How does a small helical protein grip a surface where greasy side chains lie among lysines, arginine and other polar groups? It has to cover the hydrocarbon without leaving buried charges or hydrogen-bonding groups short of partners. That is the problem at this largely helical site on the COX assembly mitochondrial protein from Aculeata.

The target sequence: MRIMTKTEMTVPWKGGPHDLGDPDDKSLRKVEKDVLIPQIMRDRAKTEKCVQEVEEFTECCKKTYILMPFQCKAQNTALVDCLTKWYNDSTFQEECKEQYLNERSQYRRTGIPQRSKFSRMQSNT

The starting minibinder, 77 residues in three helices: DEEEIKRIFRRIMEEALDRWMEEEEEEEEEEEEDEEEEEPRRQRIFIMLAYFDIMEDFFDNGNFAAALAAFLLFLAA

Co-folded model of the target and the binder:
């Protein structure tokens, strides 16, 4: 069986065009499932799903001086509850997984990291 | 020296995160862990890293008092 097809001739071998890994690979390493995808989930939860909770937590932290930790407990609990909810949401998990795979594919194809802190772990080295 | 302390704290946090990510990669290569114990650990780490992300944003924006407050709330949790 030939490993190359006419429509897929952008990657000459399993190492990809930049020796970073196969851009068309859909498999996930454990570090990708347990560390990198959760990082995307945290970023999106913070900016898309739990925006109000983050804002209320942030404003409370800014207002309080010495006694802040005890005065912001309600805001802290609301933030943790919201983050926990979305961490366990399977639809949200799948969305972040697909986003990660697209970003990894683009990195492996172009050599240009989509997130600077992820580049070390996204290569198949 | 307040600015030097901020750099040291940021470096420690970045190194801890990098080390954690390397440990997860090595763990994948060696063996699998018990699923029941692994999932609660992953959730705690997810929350912990969310606090670190928020603290880093406070430091970057010059809100040092807010960063200290977030750290104290993390310790109390």

All structures and outcomes here are computed, so each change in binding is a prediction rather than a measurement. Every candidate is made from, and compared with, the best design so far, called the reference.

## Candidate 1: I47→V

Binder I47, in helix 2, rests against target V80 and L83. What happens when I47→V removes one carbon?

Result: The mutation is predicted to be tolerated, and the reference stays. Valine keeps target V80 and loses L83, a contact that appears dispensable at this position.

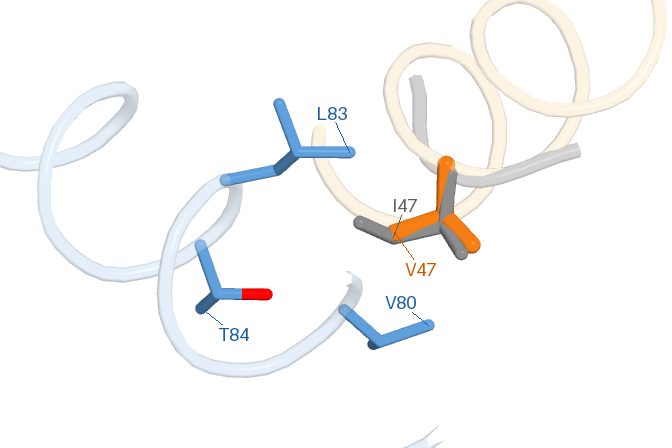
I47→V, with the old side chain in gray, the new one in orange, and target V80, L83 and T84 in blue. Here and below, any dashes link polar atoms that lie close in one sampled model; some don't hold up in repeat predictions, and the text doesn't count them.

## Candidate 2: M21→Q and E24→P

In helix 1, binder M21 touches target V35 and M121, while binder E24 meets target V35 and lies near the like charge of D34. How do M21→Q and E24→P fare together?

Result: The pair scores about level with the reference and is not kept. Glutamine only grazes target V35, and proline has no steady partner. The original contacts may contribute little, or relief of repulsion may offset their loss.

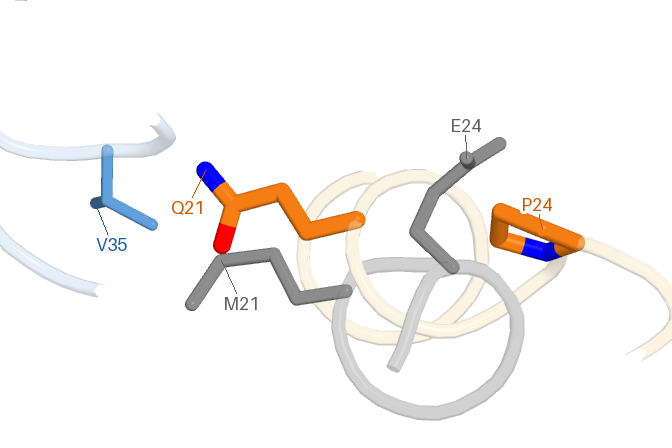
M21→Q and E24→P near target V35, with the old binder superimposed on the new pose.

## Candidate 3: E25→K

Binder E25, also in helix 1, leans on target V31. Does reversing its charge with E25→K matter?

Result: Predicted binding is essentially unchanged, and the reference stands. Lysine makes no lasting target contact, which suggests a peripheral position.

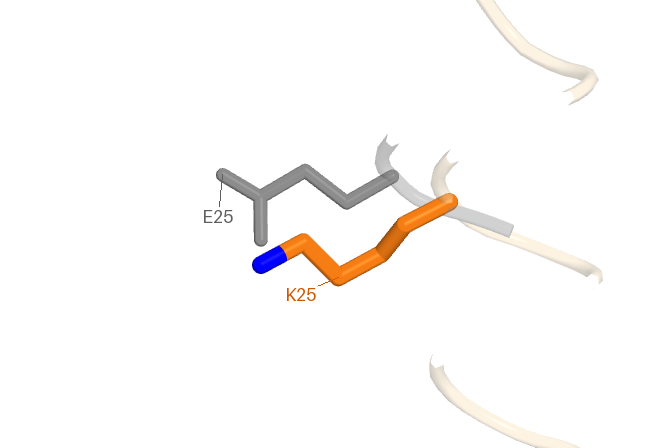
E25→K, with the old binder overlaid on the new pose and no target residue near enough to draw.

## Candidate 4: A50→F

Binder A50, in helix 2, just reaches target R42 and L83. What follows when A50→F puts a ring there?

Result: The predicted gain is large, and this candidate becomes the reference. The ring lies among target R42, A45, K46, V54, L79 and L83. It probably fills a hollow lined by hydrophobic residues and the hydrocarbon stems of arginine and lysine. That burial apparently outweighs two losses: binder F46 leaves target L83, and binder D53 loses its salt bridge to target R42.

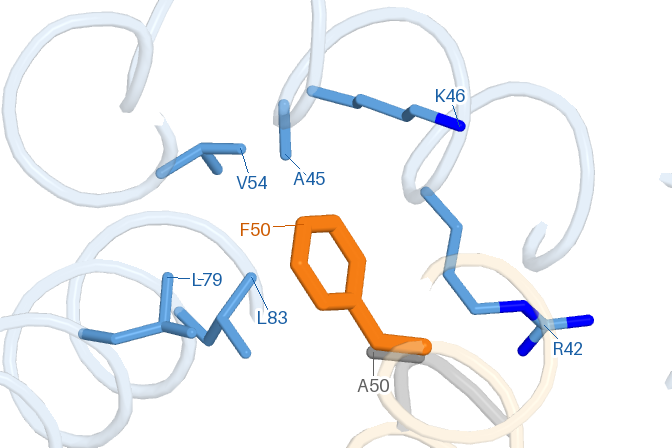
A50→F among target R42, A45, K46, V54, L79 and L83.

## Candidate 5: F58→M

Binder F58, in helix 2, covers target T58, C61 and K62. What does F58→M do by trading the ring for a flexible chain?

Result: The modelled interface is about as good as before, so F58 stays. Methionine contacts target F57 and T58, and binder A65 now meets target Y65. One set of contacts seems to substitute for another.

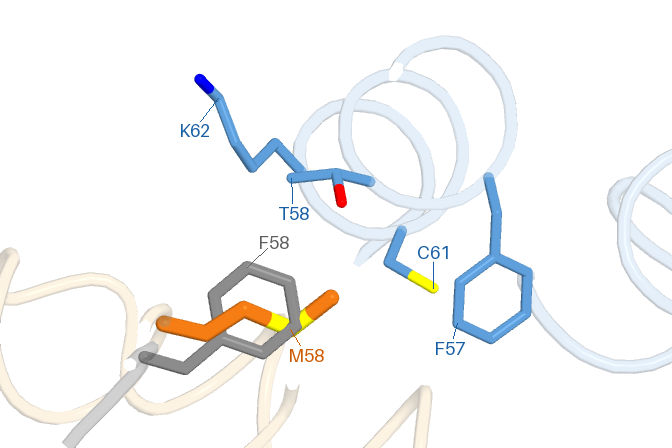
F58→M beside target F57, T58, C61 and K62.

## Candidate 6: A70→M

In helix 3, binder A70 sets its methyl group against target F57. How does the longer side chain of A70→M fare?

Result: It scores below the reference and is dropped. Methionine touches target F57 and M68, but binder Y51 loses target V80, among other shifts. The extra bulk may disturb how the helices sit.

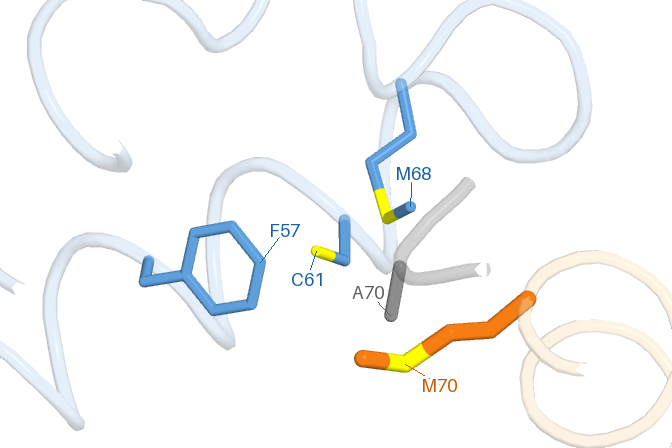
A70→M with target F57, C61 and M68.

## Candidate 7: Q43→T and L73→A

Binder Q43, in helix 2, touches target Y87 and hydrogen-bonds to N88. Binder L73, in helix 3, contacts target F57, P69, C72 and N76, with a backbone hydrogen bond to the last. What comes of Q43→T with L73→A?

Result: The pair is expected to reduce affinity and is set aside. Threonine meets target T84 and Y87 without bonding to N88, and alanine touches only target F57 and M68. Either the lost hydrogen bonds or the thinner packing could be responsible.

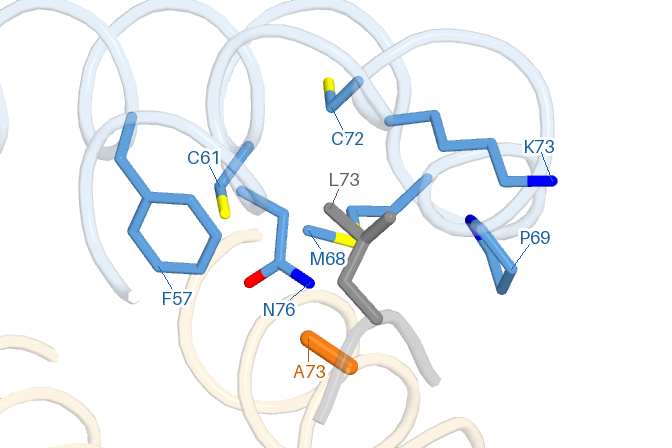
L73→A near target F57, M68, P69, C72 and N76.

## Candidate 8: F58→Y

Binder F58 still lies over target T58, C61 and K62. What difference does the hydroxyl of F58→Y make?

Result: No appreciable change is predicted, and the reference holds. Tyrosine touches and hydrogen-bonds to target T58 but gives up C61 and K62, while binder D53 regains its salt bridge to target R42. The exchange looks roughly even.

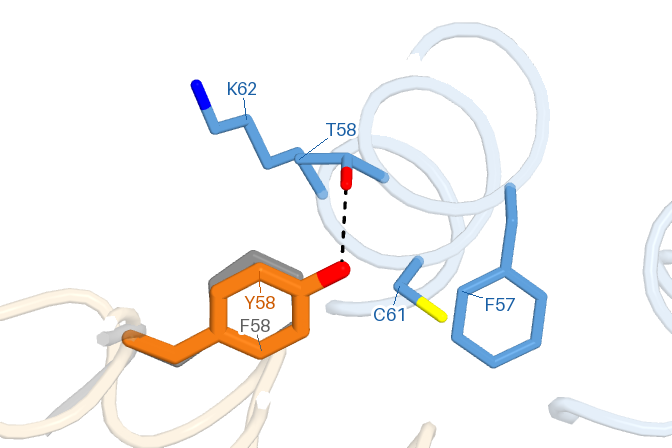
F58→Y beside target F57, T58, C61 and K62.

## Candidate 9: A70→I

Binder A70 faces target F57. How does the branched side chain of A70→I behave there?

Result: The modelled interface deteriorates, and alanine stays. Isoleucine still touches target F57, but contacts shift elsewhere, and binder A69 loses target C61. With methionine also unfavorable, the likely lesson is that this position has little spare room.

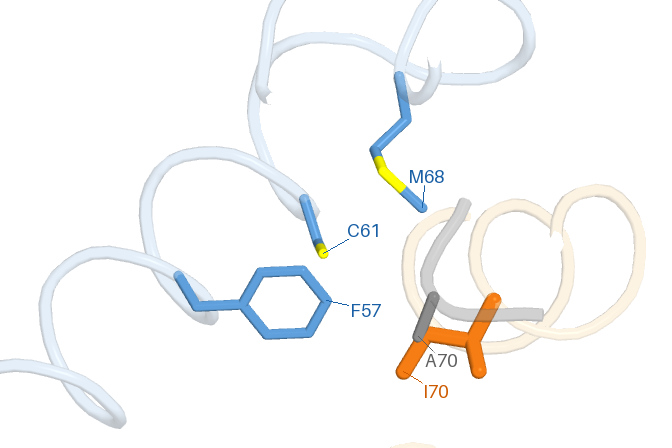
A70→I with target F57, C61 and M68.

## Candidate 10: A65→N

Binder A65, early in helix 3, has no steady target partner. What does an amide do here, in A65→N?

Result: The mutation is predicted to be advantageous and joins F50 in the reference. Asparagine has no steady partner either, and binder E25 loses target V31. The contacts do not explain this gain.

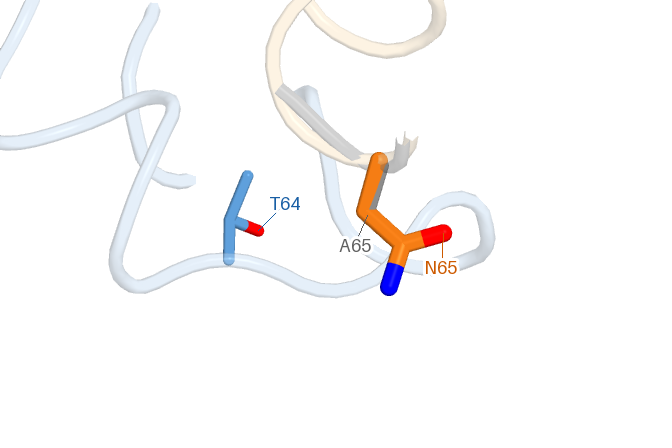
A65→N near target T64.

## Candidate 11: E24→I

Binder E24 touches target V35 and sits close to the negative charge of target D34. What is the effect of making it hydrophobic with E24→I?

Result: The candidate scores on a par with the reference and is not adopted. Isoleucine rests against target K30, V31 and D34. Neither these contacts nor removal of the repulsion seems to count for much, in keeping with the earlier pair containing proline.

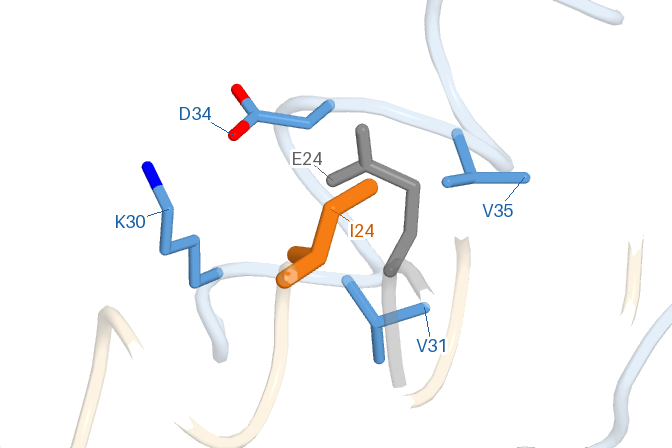
E24→I with target K30, V31, D34 and V35.

## Candidate 12: E25→R and A77→I

Binder E25 now touches target M121, and binder A77, in the loop ending the chain, brushes target N76. What do E25→R and A77→I do together?

Result: They are expected to enhance affinity, and both enter the reference. Arginine finds no steady partner, whereas isoleucine settles on target V80, and binder Y51 gains target L79. Added hydrophobic burial is a plausible cause, but altered charge may also matter, and neither mutation can be credited alone.

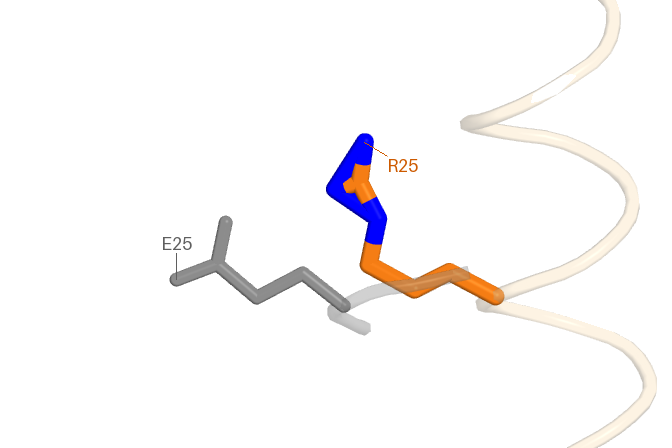
E25→R, with the old binder superimposed on the new pose and no target residue within drawing range.

## Candidate 13: L73→A

Binder L73 spans target F57, P69, C72 and N76. What does L73→A do when binder Q43 is left in place?

Result: There is a predicted loss, so leucine is retained. Alanine touches target F57 and M68 and keeps the backbone hydrogen bond to N76, but no longer reaches P69 or C72. Since that bond survives, the value of leucine probably lies in its side-chain packing.

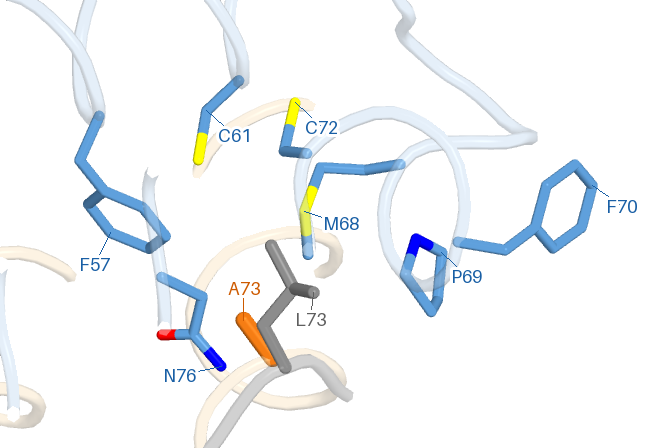
L73→A among target F57, M68, P69, C72 and N76.

## Candidate 14: A69→N

Binder A69, in helix 3, sits against target C61. How does the site respond to the polar group of A69→N?

Result: The mutation is predicted to be tolerated, leaving the reference as it is. Asparagine keeps that contact and hydrogen-bonds to the backbone of target C61 and T64. These bonds may only repay the cost of taking the amide out of water.

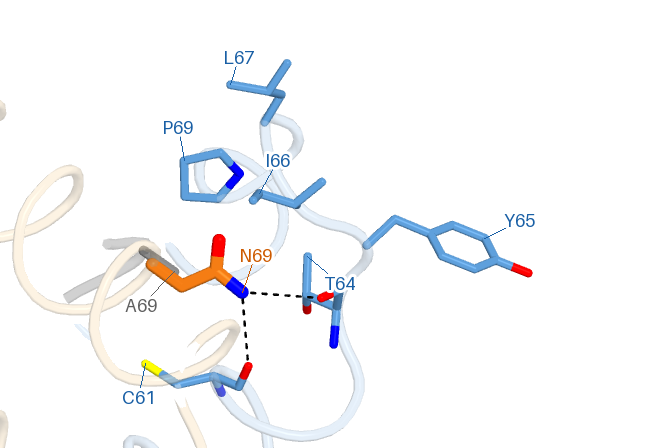
A69→N near target C61, T64 and Y65.

## Candidate 15: Y51→L and A66→G

Binder Y51, in helix 2, contacts target F57, L79 and V80 and hydrogen-bonds to N76. Binder A66, in helix 3, touches target C61 and K62. Where do Y51→L and A66→G lead?

Result: The pair scores far below the reference and is discarded. Leucine retains only target F57, glycine hardly reaches target C61, and binder L73 loses target C72 and its bond to N76. Glycine may also loosen the helix, but this candidate cannot apportion the damage.

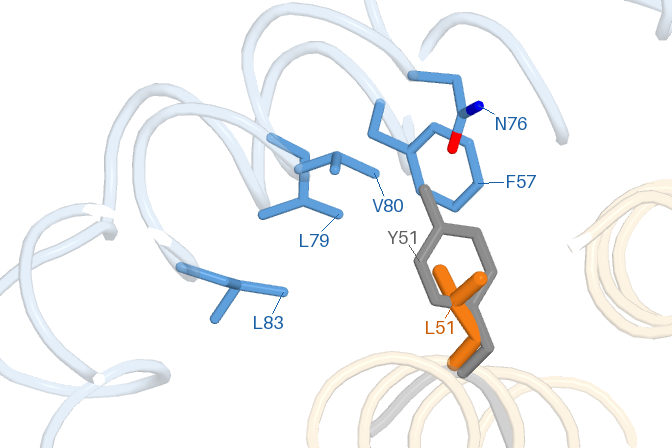
Y51→L with target F57, N76, L79, V80 and L83.

## Candidate 16: Y51→L

Binder Y51 lays its ring against target F57, L79 and V80 while bonding to N76. What does Y51→L do by itself?

Result: It is predicted to be severely damaging, and tyrosine stays. Leucine merely skims target N76 and L79, and binder L73 again loses target C72 and its bond to N76. Tyrosine appears both to supply contacts and to support those of helix 3, although the roles of ring and hydroxyl are not separated.

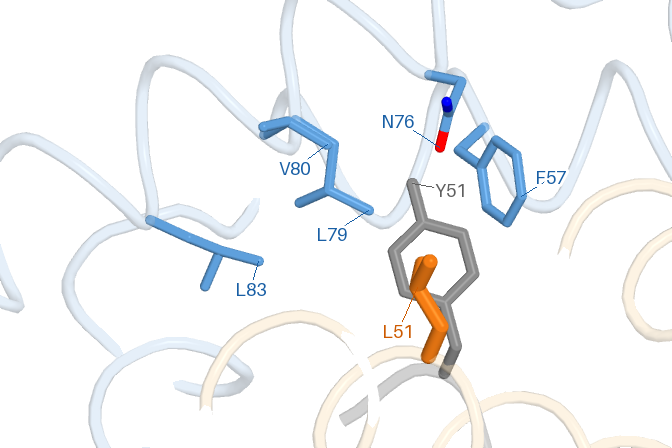
Y51→L as a single mutation, with target F57, N76, L79, V80 and L83.

## Candidate 17: A69→F

Binder A69 touches target C61 alone. What happens when A69→F introduces an aromatic ring?

Result: The modelled interface deteriorates sharply, and the mutation is dropped. Phenylalanine meets target T64 and Y65 in place of C61, and binder F58 loses target K62. A space that accepts alanine or asparagine is probably too tight for the ring.

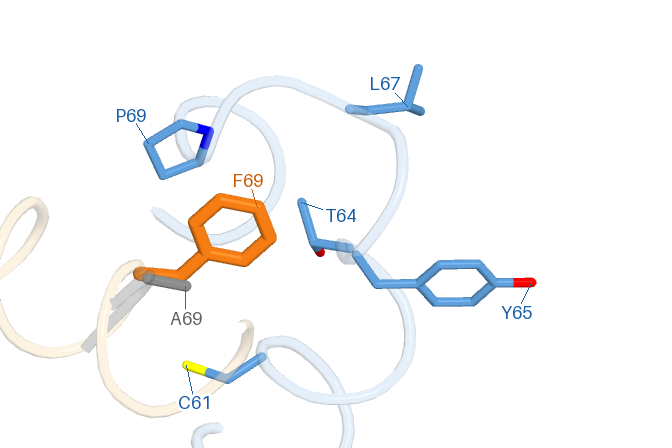
A69→F near target C61, T64 and Y65.

## Candidate 18: A66→G and I77→Q

Binder A66 rests on target C61 and K62, and binder I77 on target V80. How does A66→G fare alongside I77→Q?

Result: The predicted loss is large, and neither is kept. Glycine only grazes target C61, and glutamine leaves target V80 for a faint touch on N76. Binder D53 also switches its salt bridge from target K46 to R42. Lost packing at both ends of helix 3 is a likely cause, though neither mutation is tested alone.

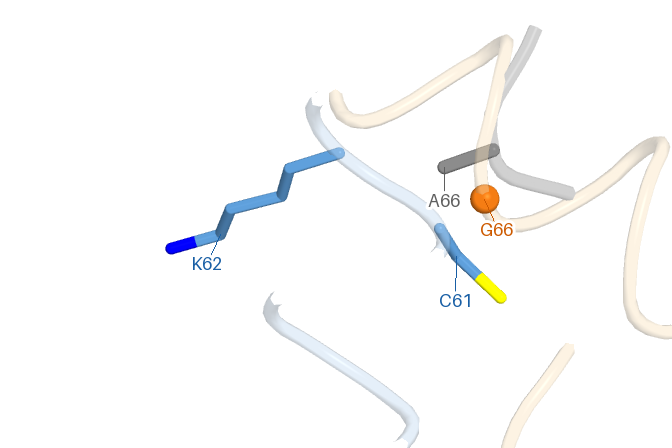
A66→G beside target C61 and K62.

## The final design

The best design is candidate 12, which carries E25→R, A50→F, A65→N and A77→I. It scores far above the start, and its interface is predicted with confidence.

Its sequence: DEEEIKRIFRRIMEEALDRWMEEEREEEEEEEEDEEEEEPRRQRIFIMLFYFDIMEDFFDNGNFNAALAAFLLFLAI

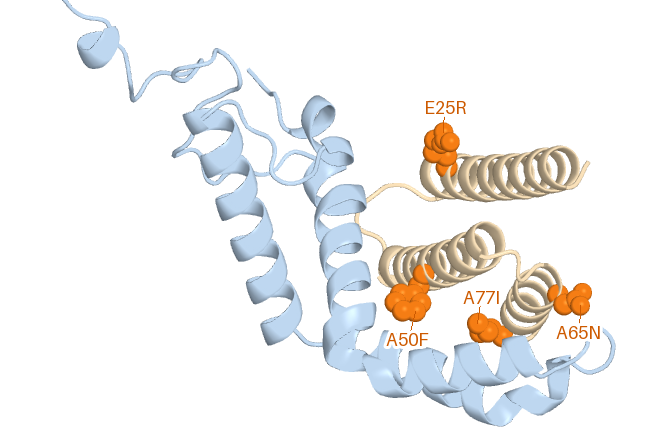
The final complex, with the target in pale blue, the binder in pale orange, and side chains that differ from the start as orange spheres.

## What does this target want?

The predictions favor a hydrophobic core supplied by binder helices 2 and 3. It includes phenylalanine at binder position 50, between target A45, V54, L79 and L83; tyrosine at 51, covering target F57, L79 and V80 and bonding to N76; and leucine at 73, reaching target P69 and C72. Isoleucine at binder position 77 probably helps, though it is only tested in pairs, and asparagine at 65 is favored for unclear reasons.

Around this core, binder F46 covers target P38, M41, R42 and Y87. Binder E39 and Q43 hydrogen-bond to target Y87 and N88 respectively, and binder D53 and D57 pair with target K46. None of these is tested on its own.

Where helix 3 approaches target F57 and C61, the predictions favor small binder side chains: alanine at 70, alanine or asparagine at 69, and tentatively alanine over glycine at 66. Binder positions 47 and 58 accept the similar residues tried, and helix 1 makes no steady contact in the final model. The changes to avoid are added bulk at binder position 70, an aromatic ring at 69, and smaller replacements for Y51 or L73.